# Reading a minibinder's interface with a host attachment protein

Let's begin with a phenylalanine. It sits on a loop of our target, a host attachment protein from Hyphomicrobiales, and its ring meets both the first and third helices of an 81-residue minibinder. Every structure and every effect on binding here is computed, not measured.

Here is the target: MNTKIIPYNARVLVSDAKKALLLRNTGTAFNLTLEVEQVIEAPKNAPTHEQGTDRPGRTATGSHRSSVGQTDFHELEEDRFSAMIAEKLEAICEENDIDKLFIVAPPKALADLRQAMPEAVKRRIVAEYAKDLVNLPVQEIEKHLSF

And here is the starting binder: MSLREKSEIILENIKEEAEEKGDEDIMLGYLALKEKFDILSDEKMFEAAKMIAEIVFDGPPKDPEKGRKELKEGIEKVKAL

Folding the sequences together gives this model.
Amino acid sequence: MNTKIIPYNARVLVSDAKKALLLRNTGTAFNLTLEVEQVIEAPKNAPTHEQGTDRPGRTATGSHRSSVGQTDFHELEEDRFSAMIAEKLEAICEENDIDKLFIVAPPKALADLRQAMPEAVKRRIVAEYAKDLVNLPVQEIEKHLSF
Amino acid sequence: MSLREKSEIILENIKEEAEEKGDEDIMLGYLALKEKFDILSDEKMFEAAKMIAEIVFDGPPKDPEKGRKELKEGIEKVKAL
Repeated sequence: MNTKIIPYNARVLVSDAKKALLLRNTGTAFNLTLEVEQVIEAPKNAPTHEQGTDRPGRTATGSHRSSVGQTDFHELEEDRFSAMIAEKLEAICEENDIDKLFIVAPPKALADLRQAMPEAVKRRIVAEYAKDLVNLPVQEIEKHLSF
Repeated sequence: MSLREKSEIILENIKEEAEEKGDEDIMLGYLALKEKFDILSDEKMFEAAKMIAEIVFDGPPKDPEKGRKELKEGIEKVKAL
């Protein structure tokens, strides 16, 4: 249940670890109309090492391990994604005189975002909701966030 | 959630906005609603709270005098209920 009113022109960030929607309420507080301002996606880069035809050397025990690299790569990509979102939020807050921001994301993504955001952005956050809504159609997101 | 519970949440949002902005007219809106909270039916209380909130949160941000006038008129309507 949403206990905070999302007023006209407020921004709502809906994200998970790899995708974010930056939404603006162009409706009223009691008739939400959320319009997408930006879609932010984590880069779909392959792991640092290509899965091509690597020739095994004579020292296979010292070779690159894809599973270890994938683990480190995923953590780095999540950190980088959170920083990317924080940078875009900072820019929008500066350029649009936005004083109210709402964040909707699963718990880990919320924690990552909170660590990445500068204080100027954090001061604008009215509420955080620990929900995974980013893959829903916008009209369904509206239903989850409507008063 | 009941209309009474929704009205209570709306009143808290208005109070918080008044405090954050230091806006005496918004605070007067909250107080007028609070005086009616135990008097009006659930439906009338919700409609009154919603009317004030729409003025406070969705008012004309580029015309402060019009916004202030609308708020004062809304407060008088609430008091007449």

We compare each mutant with the parent sequence, meaning the best design so far. Changes are always in the binder.

## Helix 1 and the target's termini

I9T+E16L is predicted to render the binder less potent at binding the target. Threonine keeps isoleucine's contacts with target T3 and F147 but offers less nonpolar surface. Leucine at 16 gives up a salt bridge to target K4 and only grazes that lysine. Either loss could matter, and we keep neither change.

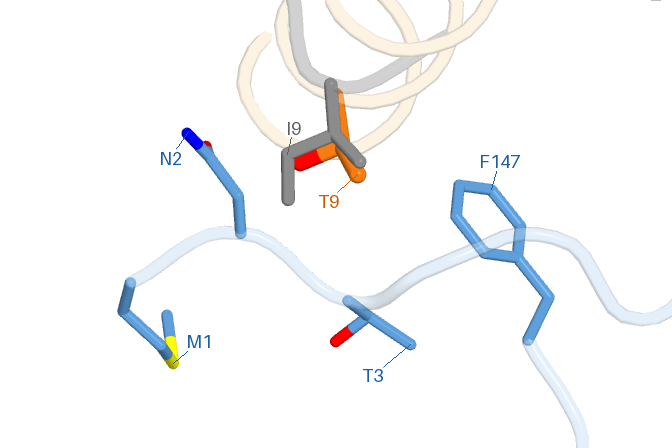
I9T beside target T3 and F147, with the old side chain gray, the new one orange and target residues blue. Only one of the repeated predictions is pictured each time, with dashes for its possible hydrogen bonds; the text goes by what most predictions agree on, which may be fewer bonds.

Taken alone, I10S may well bind as tightly as the parent sequence, according to the prediction. Isoleucine rests against target F30 and F147, whereas serine only brushes them and I5. New contacts, from binder M1 to target F147 and binder F46 to target F30, may compensate. The parent stays.

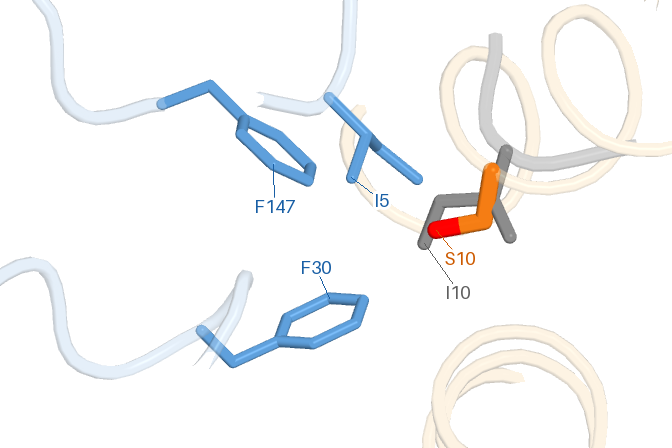
I10S with target I5, F30 and F147.

For I10V, the computed verdict is binding unchanged from the parent sequence. Valine, a carbon shorter, still reaches target F30 and F147, and binder F46 again meets F30. Position 10 seems to tolerate smaller side chains, but with no gain we keep isoleucine.

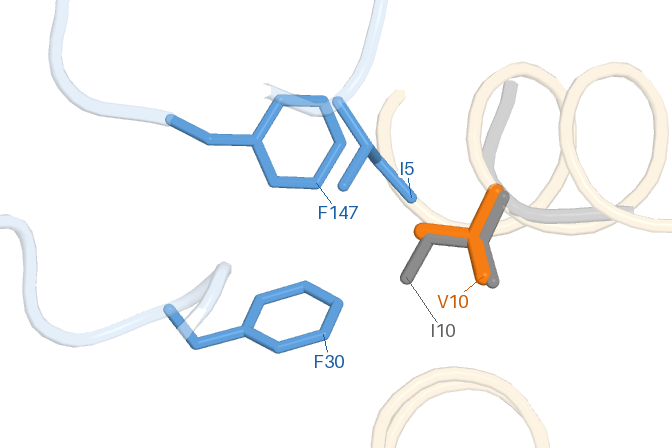
I10V near target I5, F30 and F147.

In this model, N13H appears to leave the binder no better or worse at binding. Asparagine hydrogen-bonds to the backbone of target T3 and I5 while lying against K4 and I5. Histidine retains all of that except the bond to I5. The salt bridge from binder E16 to target K4 also disappears, suggesting that it is dispensable. Asparagine stays.

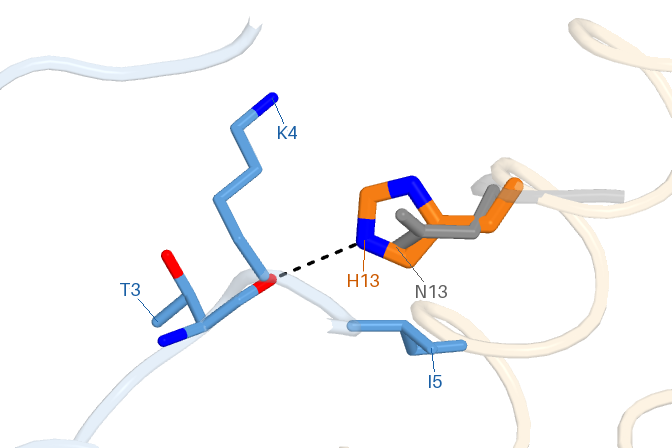
N13H alongside target T3, K4 and I5.

## The F30 loop and the charged patch

The K50W mutant is predicted to be a far worse binder than the parent sequence. On helix 3, lysine lies against target F30, and so does tryptophan, so the contacts don't explain the drop. Perhaps a rigid, bulky ring fits poorly where a flexible chain can adapt. We keep lysine.

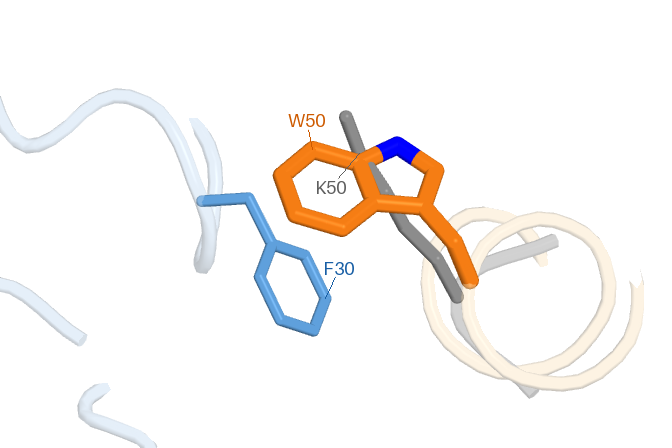
K50W next to target F30.

Once E17R+D58L is made, the modelled interaction is undermined. On helix 1, a salt bridge to target K100 gives way to neighbouring positive charges, while binder E20 ends up near the similarly negative target D99. On helix 3, leucine loses aspartate's hydrogen bonds to the backbone of target Y8 and A29 and only skims T28. Repulsion and lost contact are both plausible causes, and we discard the pair.

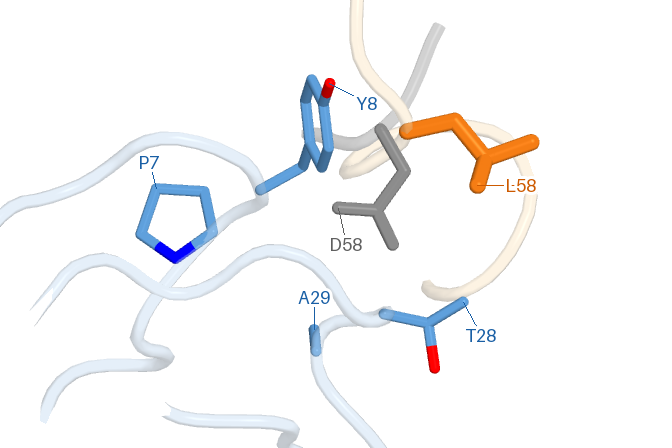
D58L among target P7, Y8, T28 and A29.

## Along the target's N-terminal segment

N13L renders the binder more potent in the prediction. Leucine stays against target K4 and I5, although its side chain cannot hydrogen-bond to their segment's backbone. Why might that help? Polar groups must shed water to bond, so nonpolar packing can be worth more than imperfect hydrogen bonding. N13L enters the parent sequence.

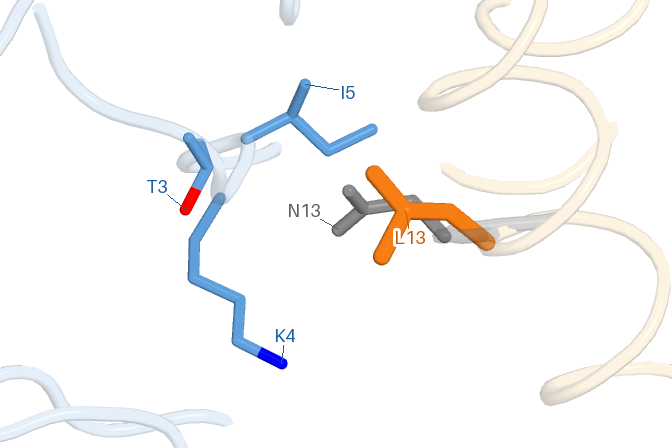
N13L beside target T3, K4 and I5.

The K6L+P60F mutant may well bind more tightly than the parent sequence, by the computation. On helix 1, lysine touches target M1 and F147; leucine keeps just F147, a suitable hydrophobic partner. Position 60, on helix 3, has no lasting target contact before or after.

Nearby, however, binder F57 gains contact with target P7 and a backbone-to-backbone hydrogen bond with Y8, so removing proline may let the helix settle differently. Binder K21 also approaches the like charge of target K100. We can't credit either change alone, and both go forward.

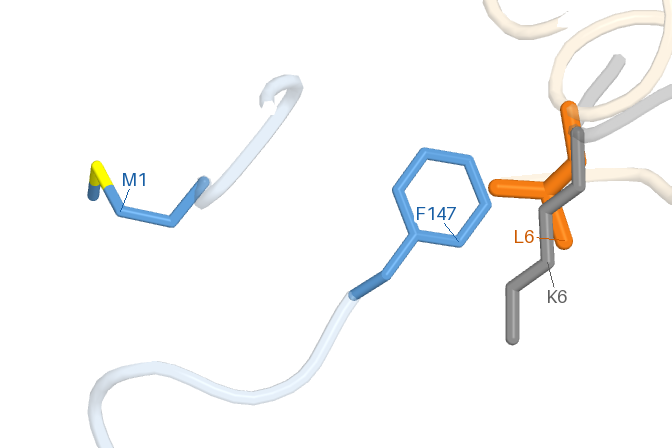
K6L with target M1 and F147.

## Helix 3 at target P7 and Y8

With P61V, predicted binding is weakened relative to the parent sequence. Valine makes fuller contact with target Y8 than proline does, yet binder F57 loses its backbone bond to Y8, and binder E16 its salt bridge to target K4. The proline may help position the neighbouring backbone, and we retain it.

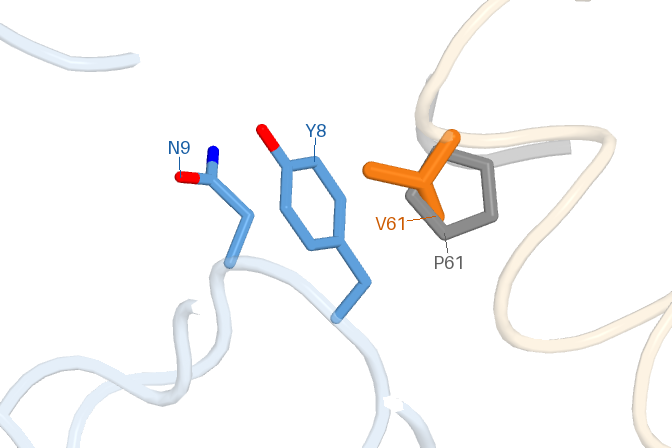
P61V near target Y8 and N9.

In this model, F57V appears to leave the binder far worse at binding. Phenylalanine spans target I5 and P7, with its backbone bonded to Y8; valine keeps only P7. On helix 1, binder L13 and E16 also lose their contacts with target K4. A short, branched side chain probably cannot fill the ring's space, and the parent stays.

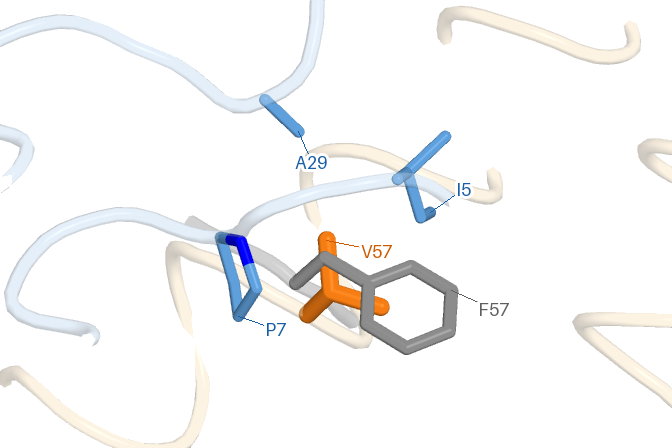
F57V with target I5, P7 and A29.

The D58V mutant is computed to be about as good a binder as the parent sequence. Valine forfeits the hydrogen bonds to the backbone of target Y8 and A29 but still nestles against Y8, T28 and A29. Binder E54 picks up a bond to the A29 backbone, perhaps compensating. We keep aspartate, although its hydrogen bonds look replaceable here.

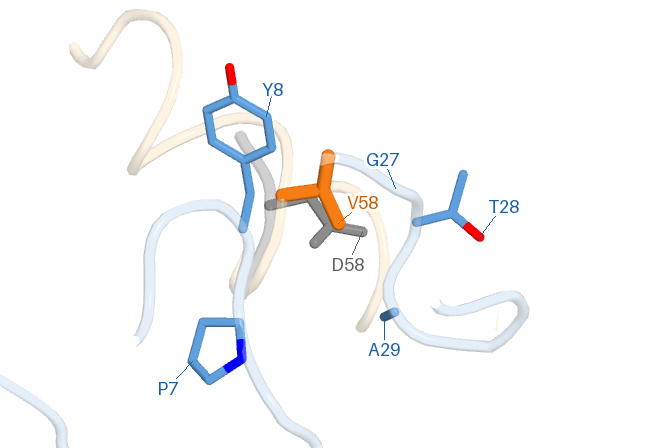
D58V among target Y8, T28 and A29.

Once F57L+K62R is made, the predicted interaction is severely undermined. Leucine touches target I5, P7 and A29, but the backbone bond to Y8 is gone. Arginine keeps lysine's contact with target Y8 and adds a bond to the G27 backbone. Binder E20 gains a salt bridge to target K100, while binder L13 and E16 let go of target K4. Given F57V, the missing ring is the likelier cause, though this pair cannot prove it. Neither change is kept.

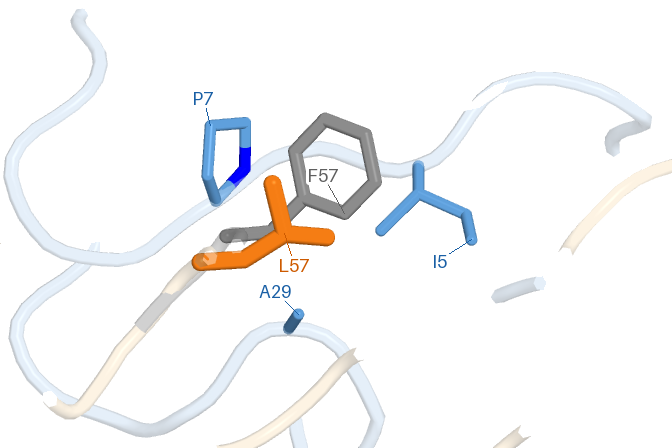
F57L beside target I5, P7 and A29.

## Around target I5

L13Q is expected to render the binder more potent. Glutamine preserves leucine's contacts with target K4 and I5 and restores hydrogen bonding to the T3 and I5 backbone. Elsewhere, binder M1 meets target T3, and binder E20 pairs with target K100 as binder E16 parts from target K4.

Remember that asparagine makes the same bonds, histidine ties with it, and leucine beats it. Glutamine's extra methylene may allow both leucine-like packing and better bond geometry. This mutant becomes the parent sequence.

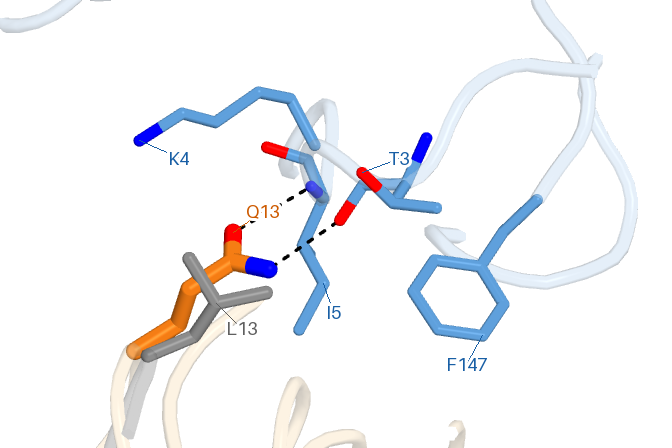
L13Q with target T3, K4, I5 and F147.

Taken alone in this new background, F57V is predicted to bind far less tightly than the parent sequence. Valine now reaches both target I5 and P7, but the backbone bond to Y8 again vanishes. Binder Q13 loses its bond to target T3, and binder M1 shifts from T3 to the target's own M1. The ring may therefore help seat helix 1 as well, and we keep it.

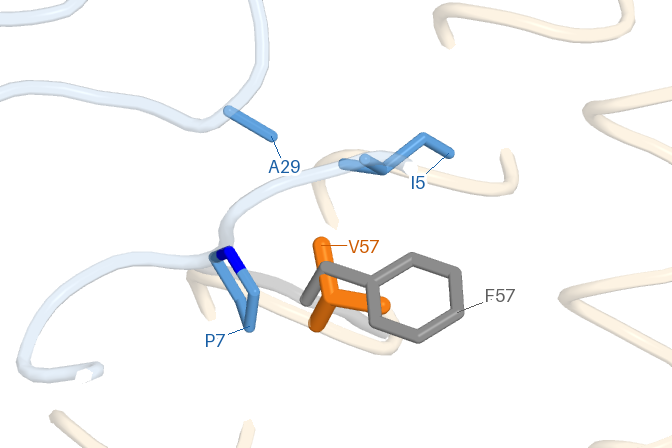
F57V near target I5, P7 and A29.

## Helix 3 facing target F30

For A53F, the computed verdict is weaker binding than the parent sequence. Alanine touches only target F30; phenylalanine reaches I5 and A29 too. Other contacts appear, including the salt bridge from binder E16 to target K4, but binder I10 loses target F147 and binder Q13 its bond to target T3. The added bulk may nudge the binder out of its seat, so broader contact needn't mean a better fit. Alanine stays.

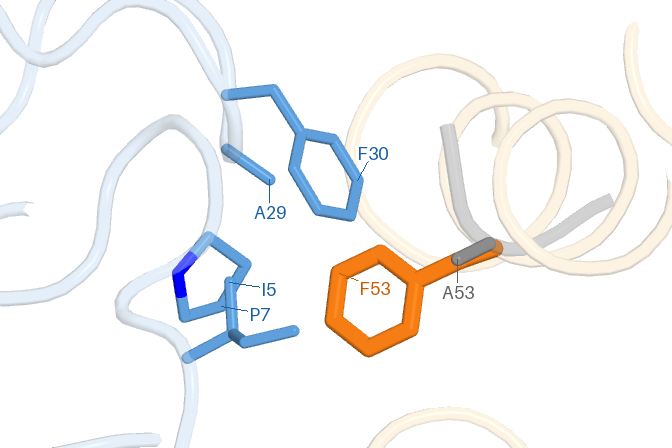
A53F among target I5, P7, A29 and F30.

In this model, E54G appears to leave binding neither better nor worse. Glutamate leans on target F30, while glycine, with no side chain, hardly reaches it. That contact seems to contribute little, and the parent sequence stands.

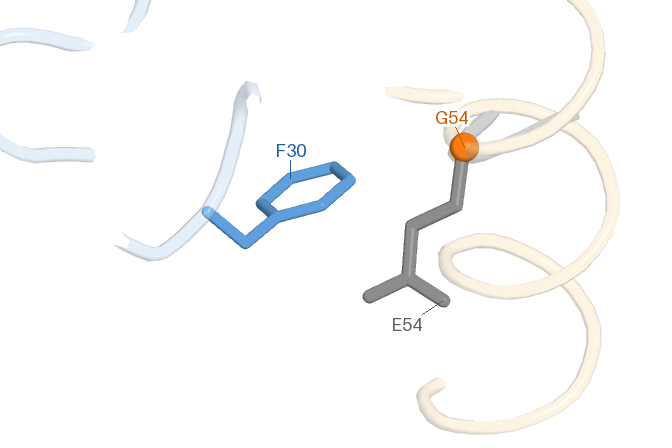
E54G beside target F30.

## The interface as a whole

The best design overall carries K6L+N13Q+P60F. It is predicted to bind far better than the starting binder, with a confidently modelled interface.

Its sequence is: MSLRELSEIILEQIKEEAEEKGDEDIMLGYLALKEKFDILSDEKMFEAAKMIAEIVFDGFPKDPEKGRKELKEGIEKVKAL

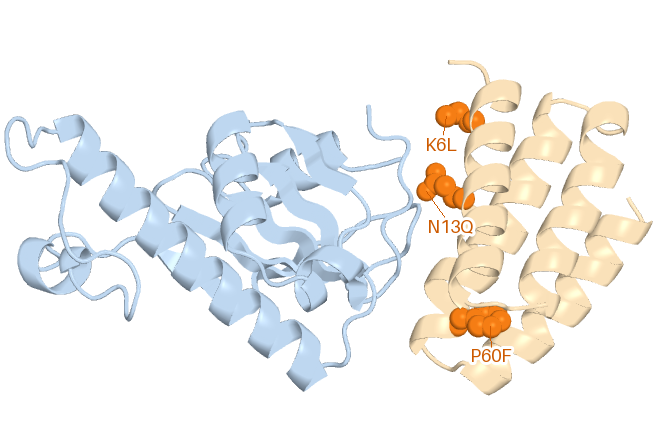
The whole final complex, with the target pale blue, the binder pale orange and side chains that differ from the start as orange spheres.

So what does this target want? Most clearly, the predictions favor phenylalanine at binder position 57, lying across target I5 and P7 with its backbone bonded to Y8. At 13 they favor glutamine, which combines packing with hydrogen bonds to the target's backbone. Hydrophobic residues at 6, 9 and 10 gather around target F147, though 10 tolerates even serine, and leucine at 6 is supported only together with phenylalanine at 60. Glutamates at 17 and 20 complement target K100.

Beside target F30, where we began, the predictions favor a small alanine at 53 and a flexible lysine at 50, while 54 accepts glycine and nearby 58 accepts valine. They argue against large aromatics at 50 or 53, smaller aliphatic residues at 57, and valine in place of proline at 61. They also disfavor I9T+E16L and the charge-reversing E17R+D58L, each judged only as a pair.